# Side-chain replacements in a minibinder for a glycoside hydrolase

The target is a glycoside hydrolase from Cyanobacteriota.

Target sequence: MWVSHPEPLAMSGGDPYVRALMRTISAAESNISEPYNVLYGGQLVPQLNRHPNTCIEIVAGPNQGQCTTAAGRYQFLTTTWQEKARQYHPKASNWLGGLGDYSFDPESQDLVVYHWLRDTSAWNFDIPTALREERLDEVLRRLSGTWTSLGYGIESNSTTARLPRIYESLLKEELERSPSGQMP

Starting binder sequence: MLSEALEKQLRRLQALYREQRRYFELAKRLEQRNYSSWTAEEKRAYAEYNRTYDERNDAIEEVEAKIKALLQ

Predicted starting complex, target first:
Amino acid sequence: MWVSHPEPLAMSGGDPYVRALMRTISAAESNISEPYNVLYGGQLVPQLNRHPNTCIEIVAGPNQGQCTTAAGRYQFLTTTWQEKARQYHPKASNWLGGLGDYSFDPESQDLVVYHWLRDTSAWNFDIPTALREERLDEVLRRLSGTWTSLGYGIESNSTTARLPRIYESLLKEELERSPSGQMP
Amino acid sequence: MLSEALEKQLRRLQALYREQRRYFELAKRLEQRNYSSWTAEEKRAYAEYNRTYDERNDAIEEVEAKIKALLQ
Repeated sequence: MWVSHPEPLAMSGGDPYVRALMRTISAAESNISEPYNVLYGGQLVPQLNRHPNTCIEIVAGPNQGQCTTAAGRYQFLTTTWQEKARQYHPKASNWLGGLGDYSFDPESQDLVVYHWLRDTSAWNFDIPTALREERLDEVLRRLSGTWTSLGYGIESNSTTARLPRIYESLLKEELERSPSGQMP
Repeated sequence: MLSEALEKQLRRLQALYREQRRYFELAKRLEQRNYSSWTAEEKRAYAEYNRTYDERNDAIEEVEAKIKALLQ
């Protein structure tokens, strides 16, 4: 089921600009009523105790013929999830390398992406600052290597063309929810 | 100085992590290529990666929990 307004994040707090960006990514990647539980192609999974690791064949587009494990609100591949959760998950273990499992619950999905987007070294780019400077186009271009649905050069009536308006609407909402409008 | 129980669990964890890293690297290499380019051996290896996914993670979680308990 497609929706026109991405639901609020499961995580609480944080930078409202980054929160709005995360919901904008969700609008492009998982624009349905249960975005944390969705696989590539729209099937839902009930359990989020770990990444579901269900590989589905891509049937159209430039990656046709490949299989994807993309799942959840941000369409994480299993391998990307393991890598980023190891760095950013709130319960990340640093025992002996920490190659164990990380809960894929909605708050954890959000927190991993949140901290990843705020990691300037990961992008060689300061996303929170660029968002405050109204440079969304540059941000989306940088992220499109990771989430191709944010892509550039994608035309017609796709969600991609509407992302700036979606972001602006979501940012207003996130700023109204913020306990303080004075963020350093 | 480590107890025999702790040493045993650390060796088990190291072996499980080595296996997990091997599977992680396999999956990354294959998922970047078109299915039609995979050999029969690669398809079987990927199927084993998927088949054992839950079992591998359950084993790691169990050993990690035992190590935490031994360190208290």

All structures and effects on affinity are computed predictions, not experimental measurements.

1. Evaluate the effect of N57F, in binder helix 2, on affinity, taking the starting design as the baseline. Result: Predicted affinity increases. N57 rests against only the target's loop residue D101, whereas F57 also reaches the target's R50, Q82 and G100. The larger, nonpolar side chain probably covers this patch more fully, outweighing a lost contact between binder Y17 and target L96. This variant becomes the baseline.

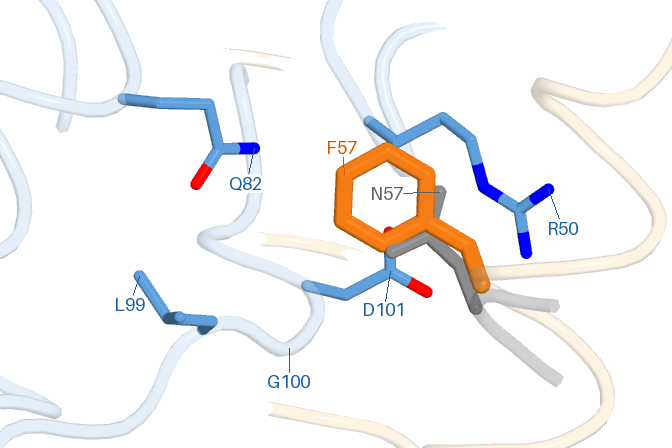
N57F near target R50, Q82, L99, G100 and D101, with the old side chain gray, the new one orange and target residues blue. Throughout, dashed lines are the polar contacts of just the one model drawn; only those that persist from model to model count as bonds in the text.

2. Explain whether the D54S variant, altered in binder helix 2, gains or loses affinity compared with the baseline. Result: It is predicted to lose affinity. D54 forms a salt bridge and a backbone hydrogen bond with target R50. Serine still hydrogen-bonds to that arginine but has no charge to pair with it, which likely explains the loss. D54 stays.

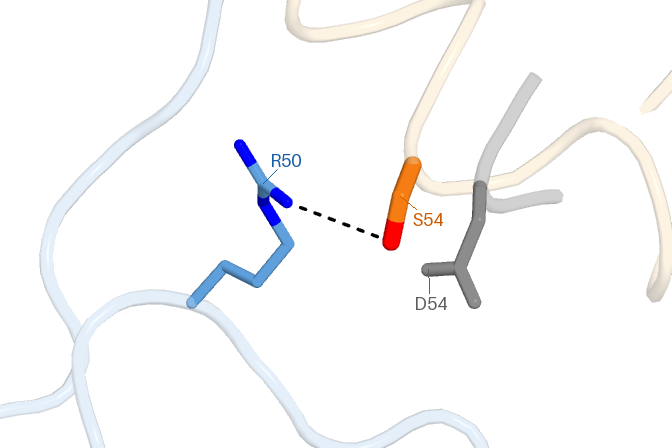
D54S beside target R50.

3. Statement: E61D, in binder helix 2, would impair recognition of the target. True? Result: Not true; predicted recognition improves. In the baseline, E61 hydrogen-bonds to the backbone of target D101. The shorter aspartate trades that bond for a salt bridge with target R50, apparently a favorable exchange, although either acid lies against D101 and close to its negative charge. N57F/E61D becomes the baseline.

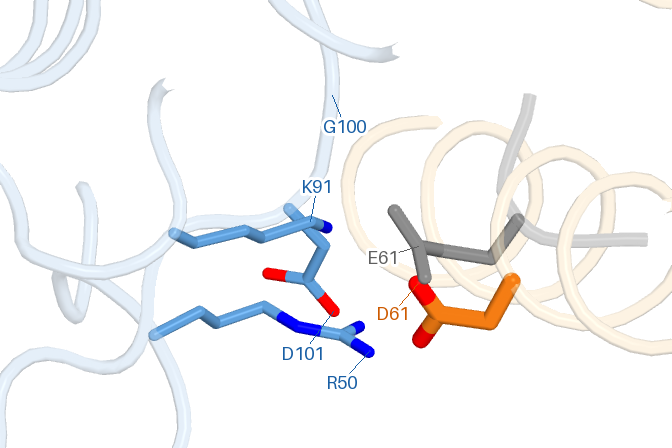
E61D with target R50, K91, G100 and D101.

4. Evaluate the effect of the binder replacement D54Q on affinity for the target. Result: Predicted affinity decreases. Like serine, glutamine offers target R50 a hydrogen bond in place of the salt bridge, and a restored contact between binder Y17 and target L96 does not compensate. Short and long neutral side chains both fall short, suggesting that the charge matters. The baseline is unchanged.

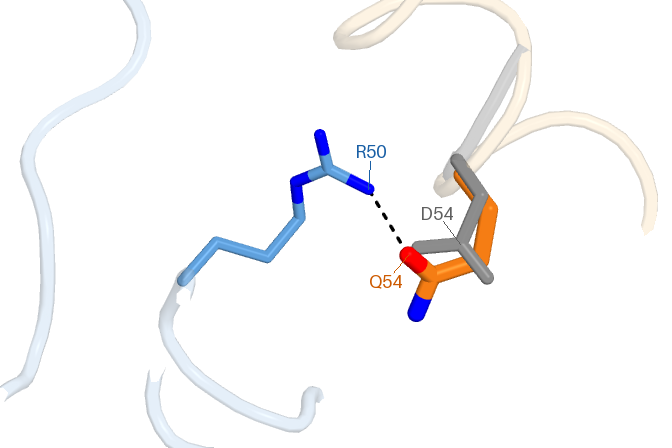
D54Q next to target R50.

5. Explain whether the N50Q variant, altered in binder helix 2, gains or loses affinity. Result: Neither; predicted affinity is conserved. Both amides hydrogen-bond to target N53, so the extra length seems tolerated. Elsewhere, binder Y17 gains contact with target W95 and L96, while the salt bridge between binder E64 and target K91 drops out, among other shifts with little net effect. The binder keeps N50.

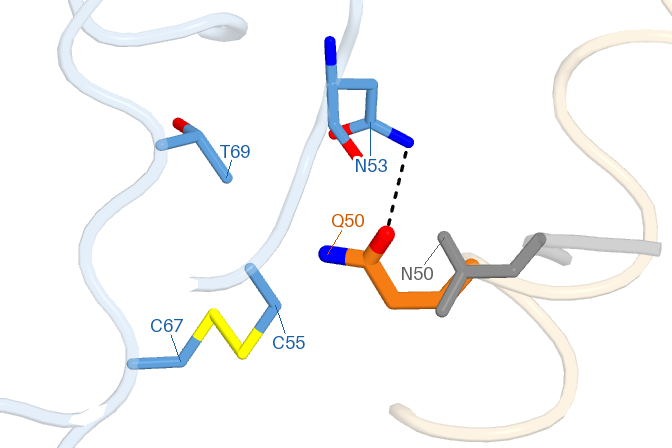
N50Q with target N53, C55, C67 and T69.

6. Statement: Y46V, in binder helix 2, would impair recognition of the target. True? Result: Not true; recognition stays steady in the model. Y46 only grazes target C55 and C67, and the smaller valine makes no lasting contact. The ring therefore appears to contribute little at this edge of the interface. The replacement is not carried forward.

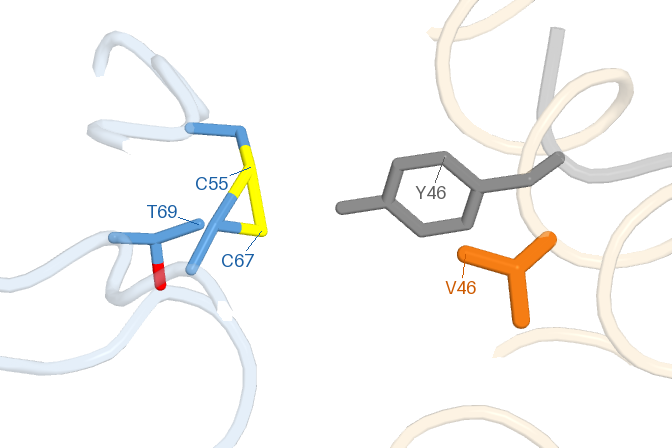
Y46V near target C55, C67 and T69.

7. Evaluate the effect of E31A, in binder helix 1, on affinity. Result: There is no discernible effect on predicted affinity. E31 lies against target C55 without forming a salt bridge, while alanine just brushes target Q66. Neither the charge nor the C55 contact seems essential. The baseline retains E31.

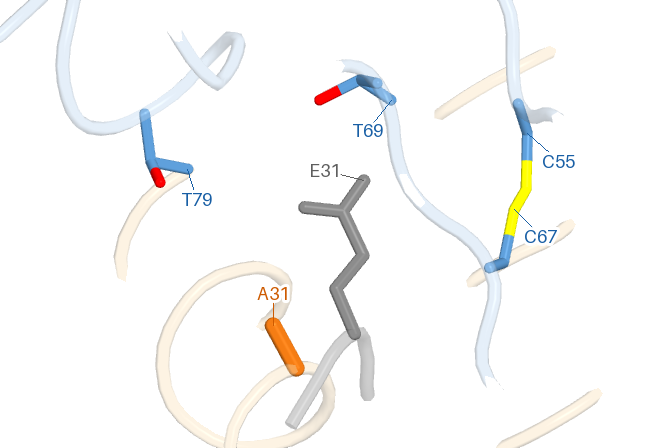
E31A with target C55, C67, T69 and T79.

8. Explain whether the binder variant F57M gains or loses affinity compared with the baseline. Result: Neither; computed affinity is about the same. Methionine keeps the contacts with target G100 and D101 but gives up those with R50 and Q82. Meanwhile, binder Y17 and Q20 gain hydrogen bonds to target W95 and the L99 backbone, respectively. A long, flexible, nonpolar chain can apparently stand in for the ring, perhaps helped by those bonds. F57 stays.

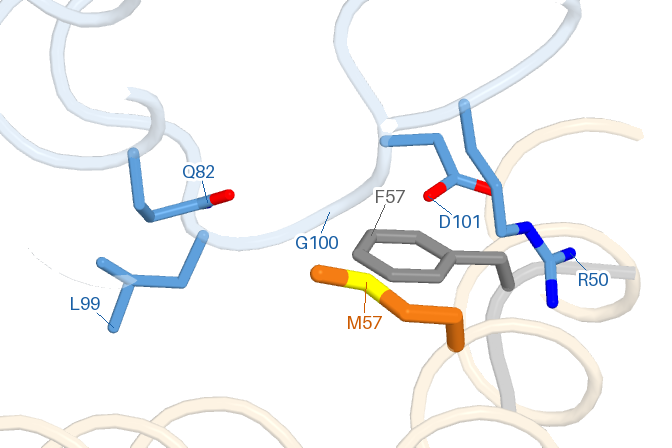
F57M among target R50, Q82, L99, G100 and D101.

9. Statement: Y49R, in binder helix 2, would impair recognition of the target. True? Result: Not true; predicted recognition holds steady. Y49 lies against target N53 and hydrogen-bonds to it, whereas arginine makes only glancing contact with target N53, T78, T79 and Q82. New contacts elsewhere, such as binder F24 with target E83, may offset the loss. The replacement is not adopted.

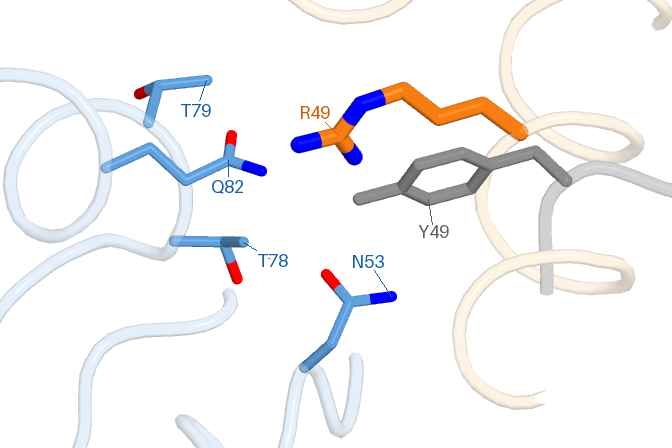
Y49R near target N53, T78, T79 and Q82.

10. Evaluate the effect of E64D, in binder helix 2, on affinity. Result: Predicted affinity decreases sharply. E64 forms a salt bridge with K91, on a target helix. Aspartate has the same charge but is a methylene shorter, and it makes no stable contact with the target. Binder F57 also loses touch with target R50. Reach probably matters here as well as charge, so the shortening that suits position 61 does not transfer. E64 stays.

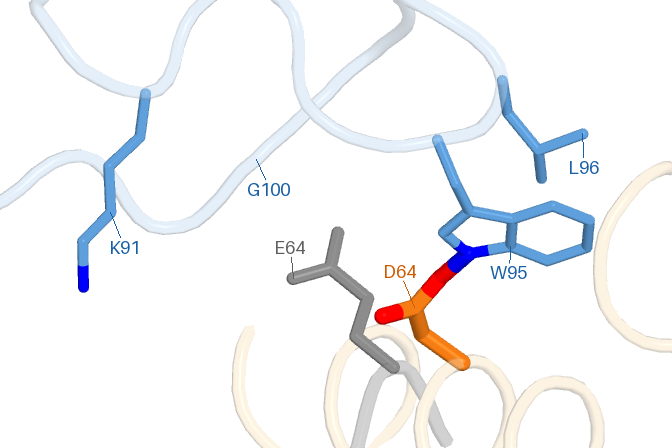
E64D with target K91, W95, L96 and G100.

11. Explain whether the R18A variant, altered in binder helix 1, gains or loses affinity. Result: It is predicted to gain affinity. Neither arginine nor alanine makes sustained contact with the target, so the contacts do not explain the gain. An indirect effect, such as alanine's strong preference for helices, is possible but untested. N57F/E61D/R18A becomes the baseline.

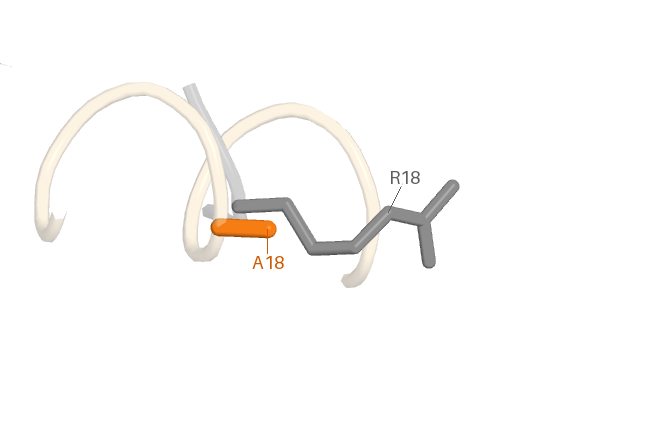
R18A, with no target residue close enough to be drawn.

12. Statement: the binder replacement E31Q would impair recognition of the target. True? Result: True; predicted recognition is impaired. Glutamine exchanges the contact with target C55 for faint ones with Q66, C67, T69 and T79, and binder E64 comes away from target W95. Since alanine also lacks the charge and the C55 contact yet is tolerated, neither loss alone accounts for this outcome, and the cause is unclear. The baseline stands.

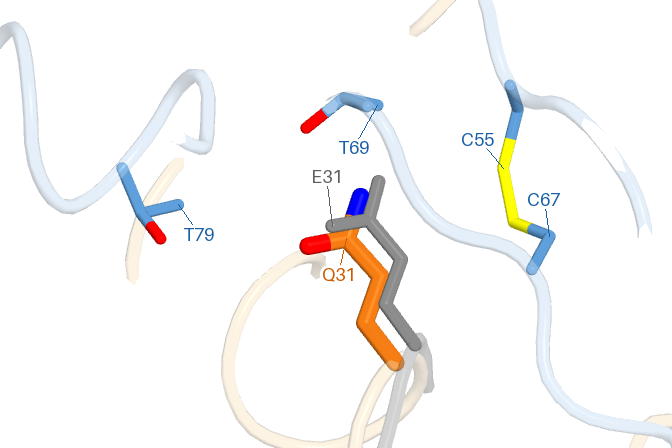
E31Q near target C55, C67, T69 and T79.

13. Evaluate the effect of the binder replacement E64I on affinity. Result: Predicted affinity decreases greatly. Isoleucine rests against target W95, as glutamate does in this baseline, but cannot form the salt bridge with target K91. Binder Q32 and N34 also lose their contacts with target Q66 and G65. Together with E64D, this suggests that the position needs both length and negative charge. E64 is retained.

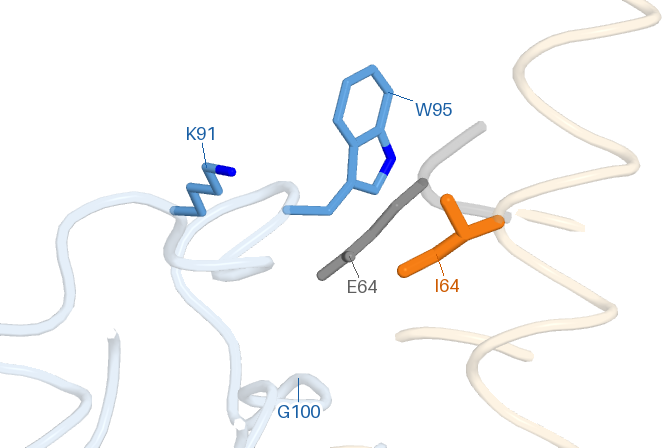
E64I beside target K91, W95 and G100.

14. Explain whether the binder variant F57Y gains or loses affinity. Result: Neither; modelled affinity is conserved. Tyrosine keeps the ring against target R50, G100 and D101 and adds a hydrogen bond to Q82. That bond brings no clear benefit, possibly because a hydroxyl must give up bonds to water to form it. The baseline keeps F57.

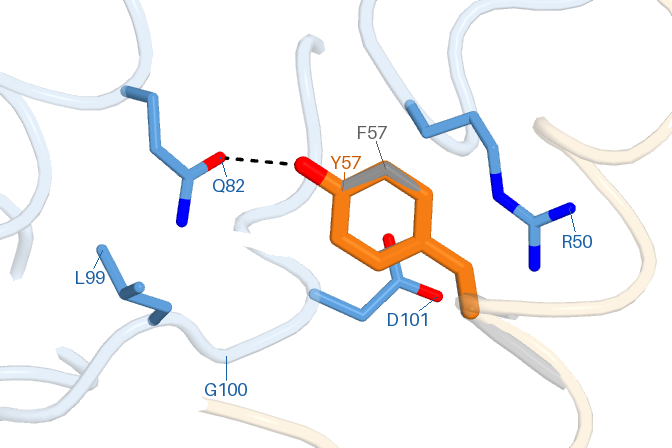
F57Y among target R50, Q82, L99, G100 and D101.

15. Statement: the binder replacement D54Y would impair recognition of the target. True? Result: True; predicted recognition is severely impaired. The model cannot place this variant on the target reliably, so no new contacts can be assigned. Like serine and glutamine, tyrosine removes the charge that pairs with target R50, and its bulk may crowd that loop as well. D54 remains.

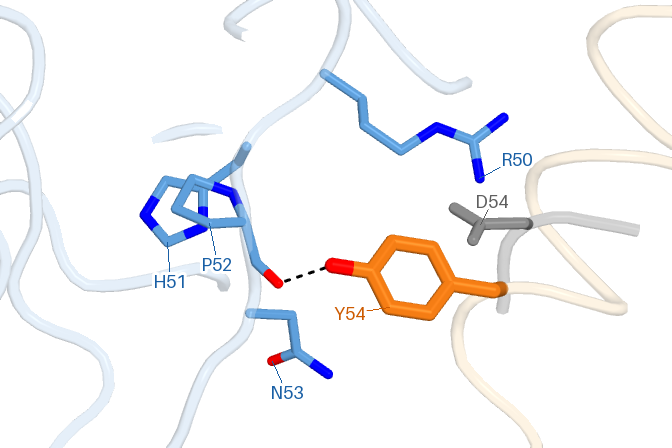
D54Y with target R50, H51, P52 and N53.

16. Evaluate the effect of the binder replacement F57L on affinity. Result: Predicted affinity decreases. Leucine still meets target R50, G100 and D101 but no longer Q82, and binder E31, Q32 and N34 lose their contacts with target C55, Q66 and G65. Methionine also misses Q82 without penalty, so that loss is not a sufficient explanation. Leucine's shorter, branched shape may simply fit less well. The replacement is dropped.

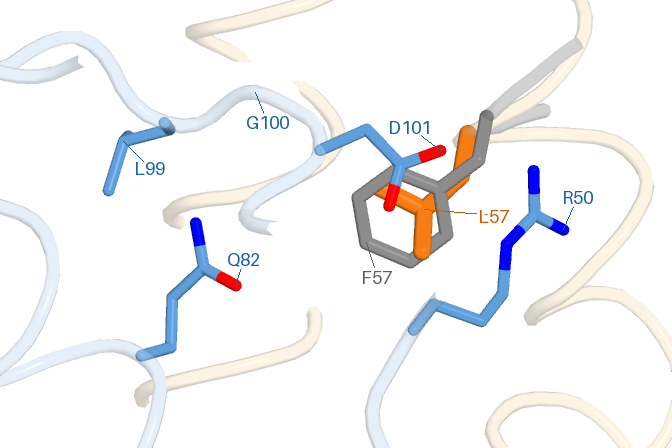
F57L near target R50, Q82, L99, G100 and D101.

17. Explain whether the binder variant F57I gains or loses affinity compared with the baseline. Result: It is predicted to lose a great deal of affinity. Isoleucine touches the same target residues as leucine, but the binder shifts position. Its L13 and Y17 move onto target L96, while its Q20 leaves target L99. Branching right beside the backbone may suit both the helix and this patch poorly, which suggests that being nonpolar is not enough. F57 stays.

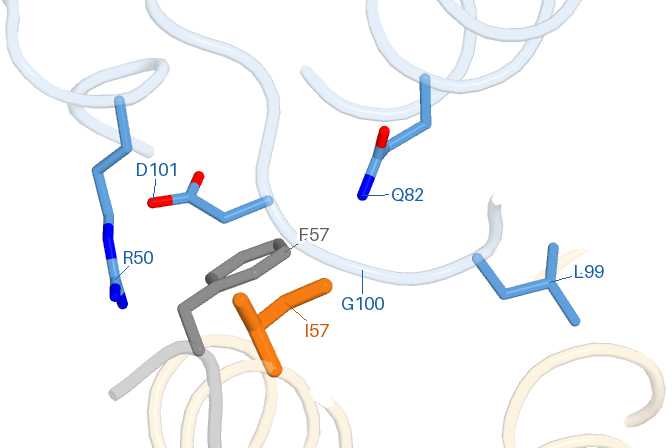
F57I with target R50, Q82, L99, G100 and D101.

The best design overall is R18A/N57F/E61D, with a confidently modelled interface and a predicted affinity far above that of the starting design.

Final binder sequence: MLSEALEKQLRRLQALYAEQRRYFELAKRLEQRNYSSWTAEEKRAYAEYNRTYDERFDAIDEVEAKIKALLQ

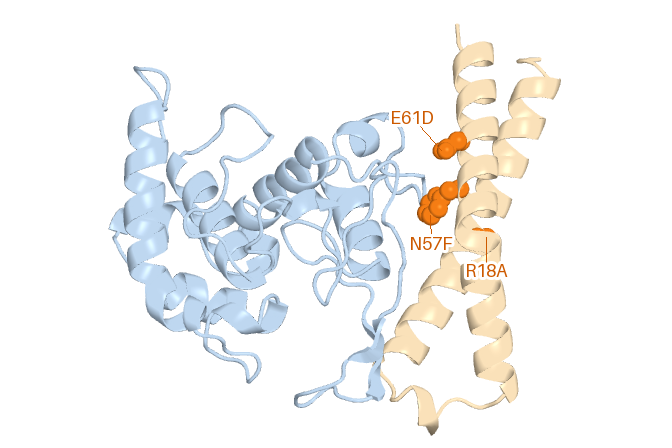
The whole final complex, with the target pale blue, the binder pale orange and the side chains that differ from the start as orange spheres.

The predictions favor a binder whose helix 2 presents acids to the target's basic residues. Binder D54, D58 and D61 all pair with target R50, while E64 reaches target K91. Length needs matching to each site, with aspartate preferred at 61 and glutamate at 64. Position 57 favors an aromatic ring or methionine over target G100 and D101. Away from the interface, alanine is preferred to arginine at binder position 18.

Binder Y53 against the target's R50 loop, Y17, Q20 and R21 against target L99, F24 against target T79 and Q82, and I67 against target W95 also support the modelled interface, though these positions, like 58, are untested. Binder positions 46, 49 and 50 each tolerate the replacement tried. The changes to avoid, according to the predictions, are neutral and especially bulky side chains at 54, a shorter acid or isoleucine at 64, asparagine, leucine and above all isoleucine at 57, and glutamine at 31.